# Side-chain replacements in a minibinder against ribosomal protein uL24

A phenylalanine on a strand of the target, large ribosomal subunit protein uL24, offers an aromatic surface in a site otherwise rich in lysine and arginine. An 89-residue helical minibinder is modelled against this site. All structures and changes in binding described here are predicted, not measured.

Target sequence: MAAKIRRDDEVIVLTGKDKGKRGKVKNVLSSGKVIVEGINLVKKHQKPVPALNQPGGIVEKEAAIQVSNVAIFNAATGKADRVGFRFEDGKKVRFFKSNSETIK

Starting binder sequence: DEEYDEDADEEAFNIFLGKAYKLLKKRGVSEREFQRHTDRVEREFERRMGAEGRHVDYRELGREMAVYLRKKYPGIDYAAIFDRVLAAQ

Folding the sequences together gives this model.
């Protein structure tokens, strides 16, 4: 079975300080966490990297959140949705449960 | 935490499942039945990988699934199907 949440999916946060915010998944981690663009921002002191012309300082970076704290976002319905799986053209694919549209 | 880009191997695994189901559908296996059994194998595999702090290795999962399907639904060379799908990538 394919993973329900993949890199580049639009998701919506279900709980916590960012509840109701949407973002694109940047990474899916083996620990059952995801990194979502603009979500769970934390301040980090970034060390200088002179070889990359990075002088360092305080930056904001997305910290990982539990995959159970997000849901796939269905742009066609404007709502959080659930992922189903079906066989289409000889391949197992994901689909949005609320409108049966295939998730690309 | 390990970062992993599984797109090609995961796609191959999903194509493999689609091909296996197409053959089994002809023998009366419903989509619901096939998904129930293969989902269980996938979840158990994912649980083991997560417990080891590893991402899902879809090549390894595909080989384990082929062994399972051969036992559950004999008469089809699932390993050969999976090998062909991998080679076509």
């Amino acid at each position: 079975m394919a993973a329900k949440i993949r890199r580049d999916d639009e998701v919506i946060v279900l709980t916590g300080k960012d509840k109701g915010k949407r973002g694109k998944v940047k990474n899916v981690l083996s620990s059952g966490k995801v990194i979502v663009e603009g979500i769970n921002l934390v301040k980090k002191h970034q060390k200088p990297v002179p070889a990359l012309n990075q002088p360092g300082g305080i930056v904001e970076k997305e910290a990982a959140i539990q995959v159970s704290n997000v849901a796939i976002f269905n742009a066609a319905t404007g709502k959080a949705d659930r992922v189903g799986f079906r066989f289409e053209d000889g391949k197992k694919v994901r689909f949005f449960k609320s409108n049966s549209e295939t998730i690309k | 935490d390990e970062e992993y880009d599984e797109d090609a191997d995961e796609e191959a695994f999903n194509i493999f499942l689609g091909k296996a189901y197409k053959l089994l559908k002809k023998r009366g296996v419903s989509e619901r039945e096939f998904q129930r059994h293969t989902d269980r194998v996938e979840r158990e595999f994912e649980r083991r990988m997560g417990a080891e702090g590893r991402h899902v290795d879809y090549r390894e999962l595909g080989r384990e699934m082929a062994v399972y399907l051969r036992k559950k639904y004999p008469g089809i060379d699932y390993a050969a199907i999976f090998d062909r799908v991998l080679a076509a990538q």

In the starting model, binder residues Leu17 and Tyr21 of helix 1 and Glu31 and Phe34 of helix 2 gather around that phenylalanine, Phe87. Acidic binder side chains pair with the target's Arg6, Arg7, Lys91 and Lys92. Each mutant is compared with the parent sequence, meaning the best design up to that point.

## 1. N14D

Binder Asn14, in helix 1, rests against target Lys92, and their backbones share a hydrogen bond. The replacement is disfavored by the calculation. No reliable bound arrangement emerges, so the cause is uncertain, although another carboxylate may be poorly tolerated on an already acidic helix.

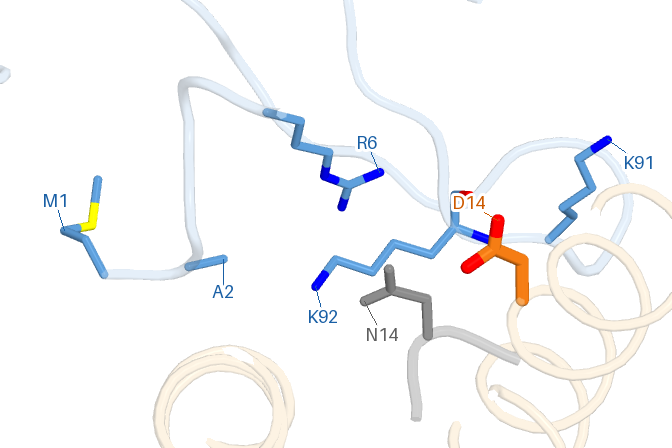
N14D is shown near target Met1, Ala2, Arg6, Lys91 and Lys92, with the old side chain gray, the new one orange and target residues blue. Each close-up shows one of several predicted models, with close polar atoms joined by dashes; the text follows the consensus of the predictions, so the two can differ.

## 2. L17F/Y58F

Binder Leu17 lies against target Phe87, while Tyr58 in helix 3 only grazes target Ala3. This mutant comes out behind in the prediction and cannot be placed on the target with confidence. A larger ring at position 17 might crowd Phe87, but its effect cannot be separated from the loss of the tyrosine hydroxyl.

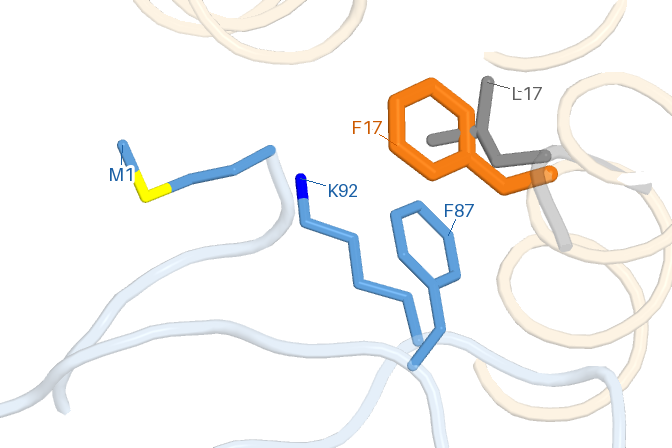
L17F is shown with target Met1, Phe87 and Lys92.

## 3. I15L

Ile15, in binder helix 1, leans on target Lys91. The calculation disfavors leucine here. The modelled complex is too uncertain to supply contacts; since the two side chains are isomers, the position of the branch may matter.

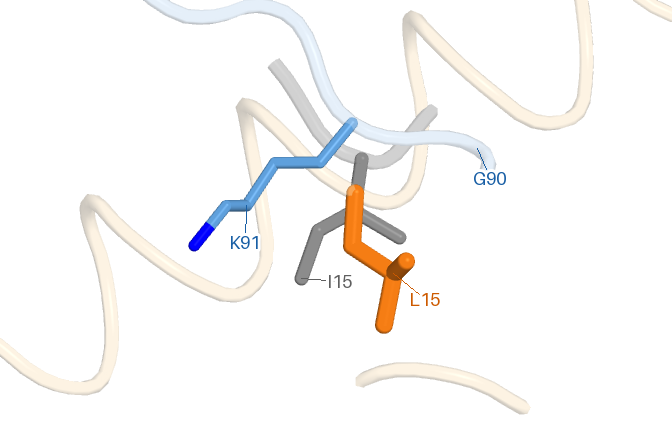
I15L appears beside target Gly90 and Lys91.

## 4. F13V/E42L

Binder Phe13, in helix 1, has no consistent target contact, whereas Glu42 in helix 2 forms a salt bridge with target Lys92. The pair comes out behind the parent sequence, with no dependable binding geometry predicted. Removing the charge, shrinking an aromatic residue that may support the binder's fold, or both could be responsible.

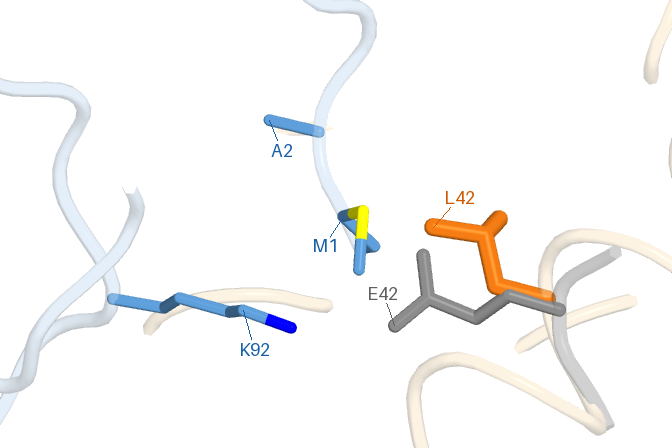
E42L is overlaid on the earlier design's pose, with target Met1, Ala2 and Lys92.

## 5. Q35L

Gln35, in binder helix 2, contacts target Phe85 and hydrogen-bonds to its backbone. The replacement is strongly favored by the calculation and enters the parent sequence.

Leu35 gives up the hydrogen bond and settles against target Phe87 and Lys92, while binder Glu31 gains contact with target Arg86. Leucine probably extends the nonpolar cluster around the ring and suits the hydrocarbon stem of the lysine, which appears to outweigh the lost polar interaction.

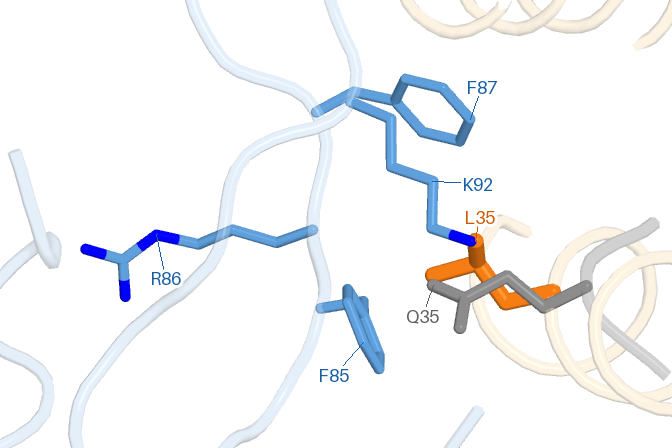
Q35L is shown among target Phe85, Arg86, Phe87 and Lys92.

## 6. Y58E

In the new parent sequence, binder Tyr58 of helix 3 makes no persistent contact with the target. The mutant comes out behind in the prediction. Glu58 makes none either, so contacts do not explain the result; an effect on the binder's own packing is possible.

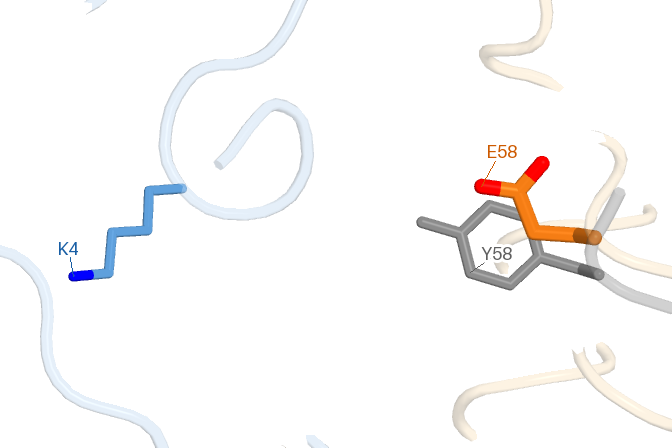
Y58E is shown with target Lys4.

## 7. G50R

Gly50, in binder helix 2, has no side chain and no regular partner on the target. The mutant comes out ahead in the prediction, and G50R is carried forward with Q35L. Arg50 reaches target Ser31 and Gly32. Its length probably widens the interface, and replacing a flexible glycine may also steady the helix.

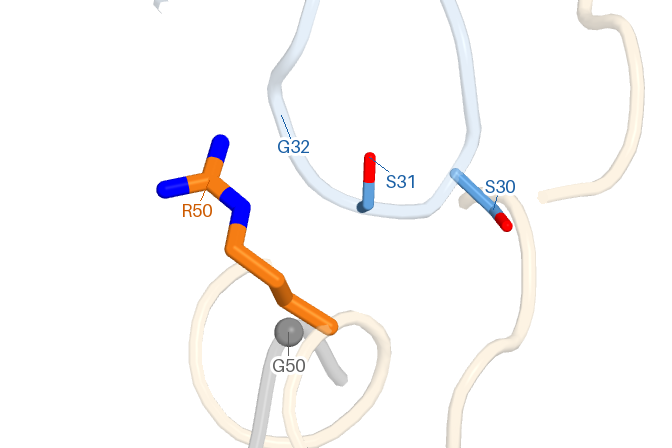
G50R appears with target Ser30, Ser31 and Gly32.

## 8. R50K/H55R

Binder Arg50 lies against target Ser31 and Gly32, and His55, in the following loop, against target Leu29 and Ser30. Together the replacements are disfavored by the calculation.

Lys50 only brushes Ser31, Arg55 only brushes Ser30, and binder Gly53 loses its backbone hydrogen bond to Ser30. This uncharged patch seems to depend on shape more than on positive charge, though neither replacement is isolated here.

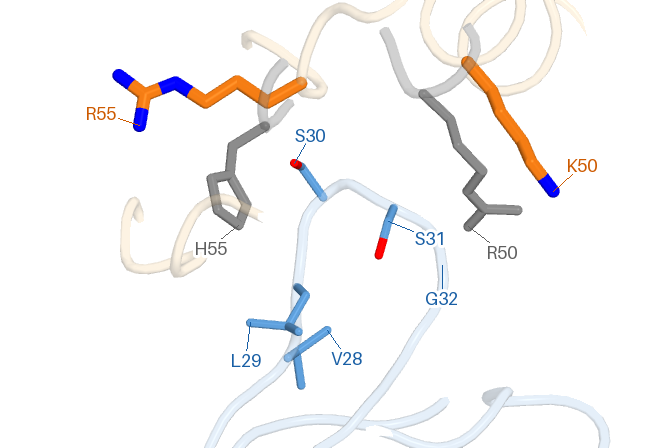
R50K/H55R is shown with target Val28, Leu29, Ser30, Ser31 and Gly32.

## 9. E10H/E46K

Glu10, in binder helix 1, forms a salt bridge with target Arg6, and Glu46 in helix 2 lightly touches target Met1, Ala2 and Ala3. The prediction puts this mutant behind the parent sequence.

His10 keeps only marginal contact with Arg6, as does Lys46 with Met1 and Ala3. Binder Leu35 gains target Phe85, but the Arg50 packing and Gly53 hydrogen bond on the binder's far side disappear. Losing two acids plausibly worsens the match to a basic target.

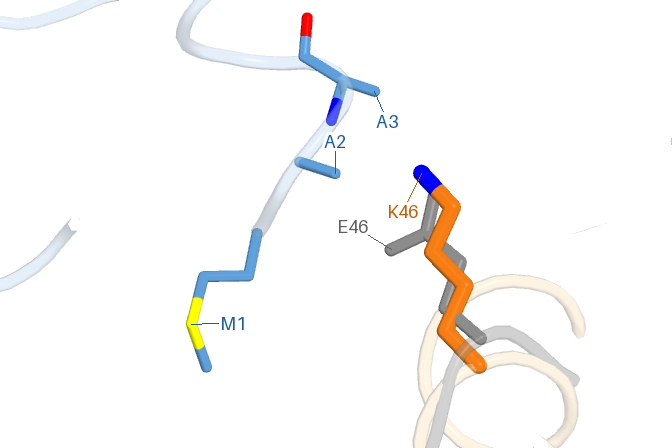
E46K is shown beside target Met1, Ala2 and Ala3.

## 10. H55N

The binder's loop residue His55 sits against target Leu29 and Ser30. Asparagine is disfavored by the calculation. It scarcely reaches Ser30, binder Arg50 leaves target Gly32, and the hydrogen bond from binder Gly53 is lost. The histidine ring may supply a flat packing surface that neither asparagine nor arginine reproduces.

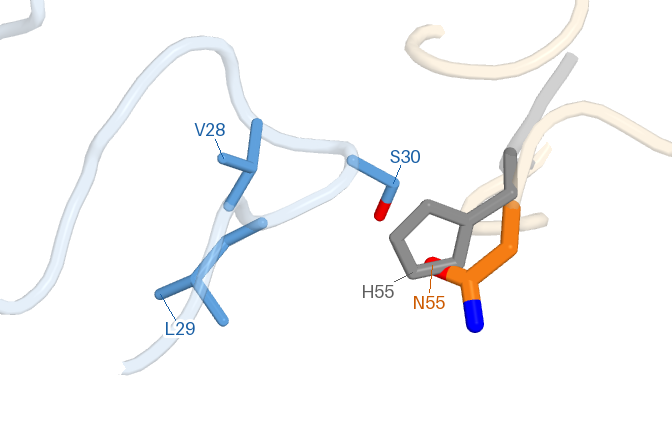
H55N appears with target Val28, Leu29 and Ser30.

## 11. E11M

Glu11, in binder helix 1, forms a salt bridge with target Lys91. The mutant comes out far behind in the prediction. Met11 makes only glancing contact with the lysine, which suggests that a neutral chain offers little to make up for the lost negative charge.

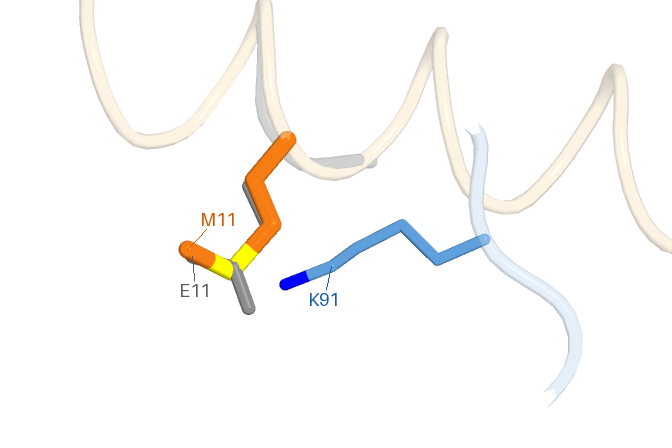
E11M is shown with target Lys91.

## 12. E6D

Binder Glu6, in the loop before helix 1, has no lasting target contact. The mutant comes out about level in the prediction and is not retained. Asp6 also lacks a partner, although binder Leu35 picks up target Phe85. Keeping the same charge at an unengaged position presumably changes little.

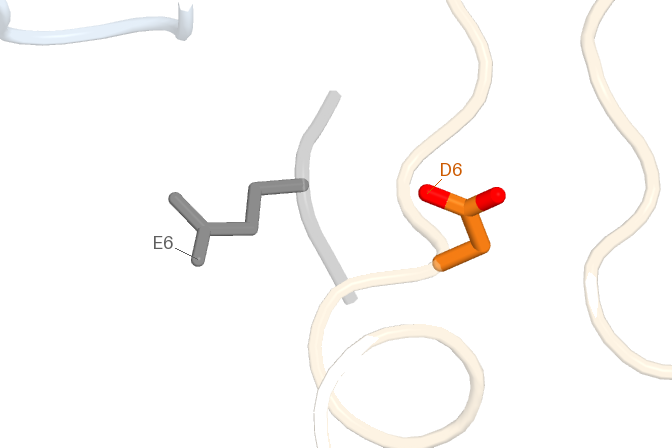
E6D is shown with the old binder overlaid on the new pose and no target residue near enough to draw.

## 13. Y4E/G53S

Both positions lie in binder loops: Tyr4 does not consistently meet the target, and Gly53 makes a backbone hydrogen bond to target Ser30. The calculation shows no clear preference, so the parent sequence stands. Ser53 just skims Ser30, while binder Glu11 gains packing against target Lys91. The hydrogen bond may be dispensable, or its loss may be offset.

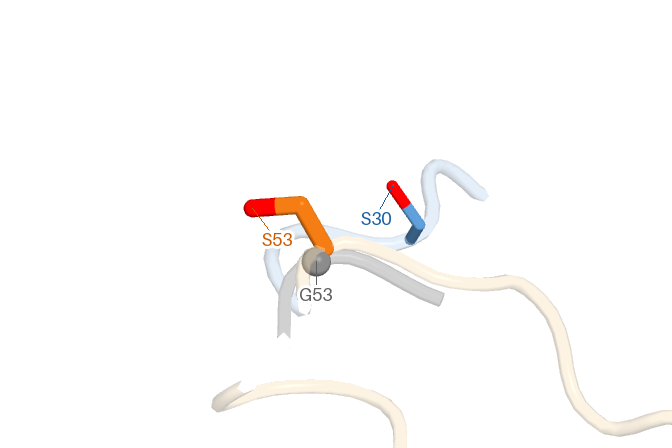
G53S is shown beside target Ser30.

## 14. E6D/E10Y

Binder Glu6 has no stable partner, while Glu10 is paired with target Arg6. This combination is favored by the calculation, and both replacements join the parent sequence.

Tyr10 lies against target Ala3 and Arg6 and hydrogen-bonds to the Ala3 backbone. Binder Asp6 and Asp7 now form salt bridges with Arg6, and binder Glu46 gains packing against target Met1 and a hydrogen bond to the Ala2 backbone. The tyrosine seems to add surface while nearby acids take over the charge pairing. Because E6D alone is neutral, the gain likely requires E10Y, though the two may cooperate.

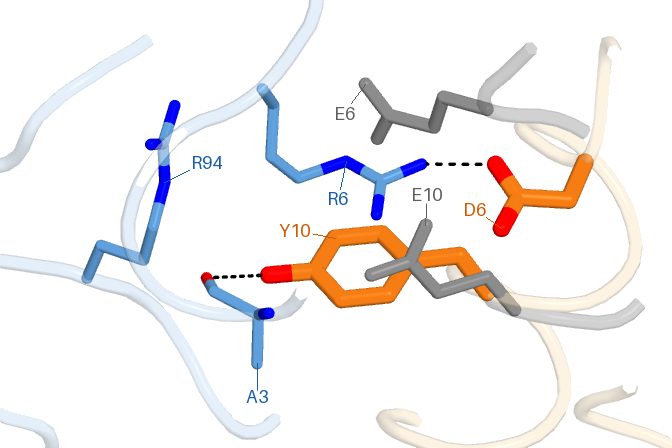
E6D/E10Y appears with target Ala3, Arg6 and Arg94.

## 15. E31K/G53K

Glu31, in binder helix 2, rests on target Arg86 and Phe87 and hydrogen-bonds to the Phe87 backbone; binder Gly53 now only grazes target Ser30. The mutant is strongly disfavored by the calculation and yields no trustworthy complex. A lysine side chain cannot accept that hydrogen bond and may repel Arg86, but a contribution from the loop replacement cannot be excluded.

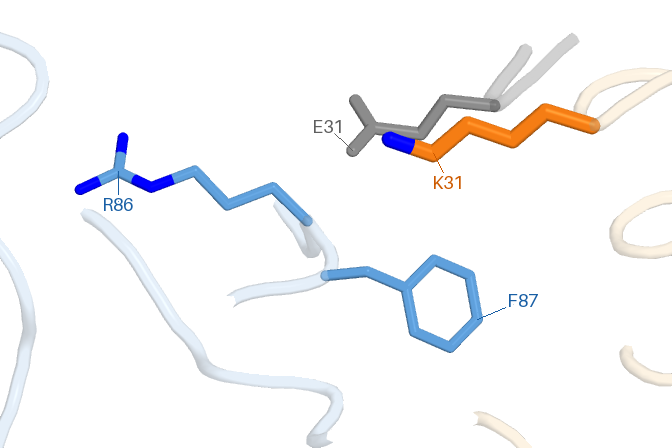
E31K is shown with target Arg86 and Phe87.

## 16. E31L

Here binder Glu31, with its contact to target Arg86 and its packing and hydrogen bond at Phe87, is replaced alone. The prediction places the mutant far behind the parent sequence.

Leu31 keeps only the Phe87 packing. Farther away, binder Tyr10 loses its hydrogen bond to target Ala3, and binder Glu46 loses both packing and a backbone hydrogen bond at target Met1. The carboxylate probably helps to set the orientation of the whole binder, which nonpolar contact alone does not appear to do.

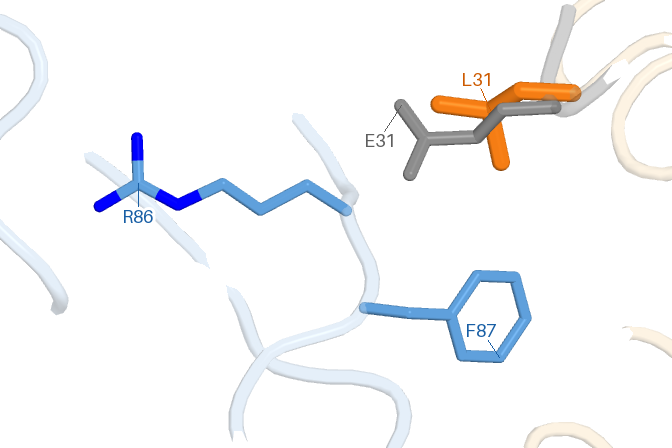
E31L appears beside target Arg86 and Phe87.

## The best design and what the target favors

The best design is mutant 14, which carries E6D/E10Y/Q35L/G50R relative to the starting sequence. It comes out far ahead of the start in the prediction, and its interface is modelled with confidence.

Final binder sequence: DEEYDDDADYEAFNIFLGKAYKLLKKRGVSEREFLRHTDRVEREFERRMRAEGRHVDYRELGREMAVYLRKKYPGIDYAAIFDRVLAAQ

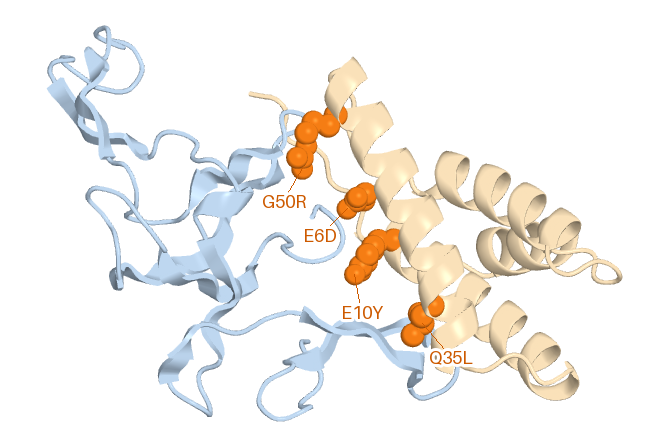
The final complex is shown with the target pale blue, the binder pale orange and the side chains changed from the start as orange spheres.

The predictions favor a nonpolar cluster around target Phe87, built from binder Leu17, Tyr21, Phe34 and Leu35. Leucine is much preferred to glutamine at position 35, yet position 31 calls for glutamate, which hydrogen-bonds to the target backbone beside Arg86. Trading a hydrogen bond for leucine thus has opposite effects one helical turn apart.

Around this cluster, they favor acids facing the target's basic residues: binder Asp5, Asp6 and Asp7 at Arg6 and Arg7, Glu11 near Lys91, and Asp39 and Glu42 at Lys92. Of these charges, only that of Glu11 is removed in isolation, and its salt bridge is not evident in the final model. Binder Asn14 and Ile15 are preferred even to close relatives.

At the edges, the predictions favor tyrosine at binder position 10 alongside aspartate at 6, arginine at 50 reaching target Ser31, and histidine at 55 against target Leu29 and Ser30. They argue against removing the carboxylate at binder position 11 or 31, exchanging the ring at 55 for a small amide, or placing glutamate at 58, even though that position makes no sustained contact with the target.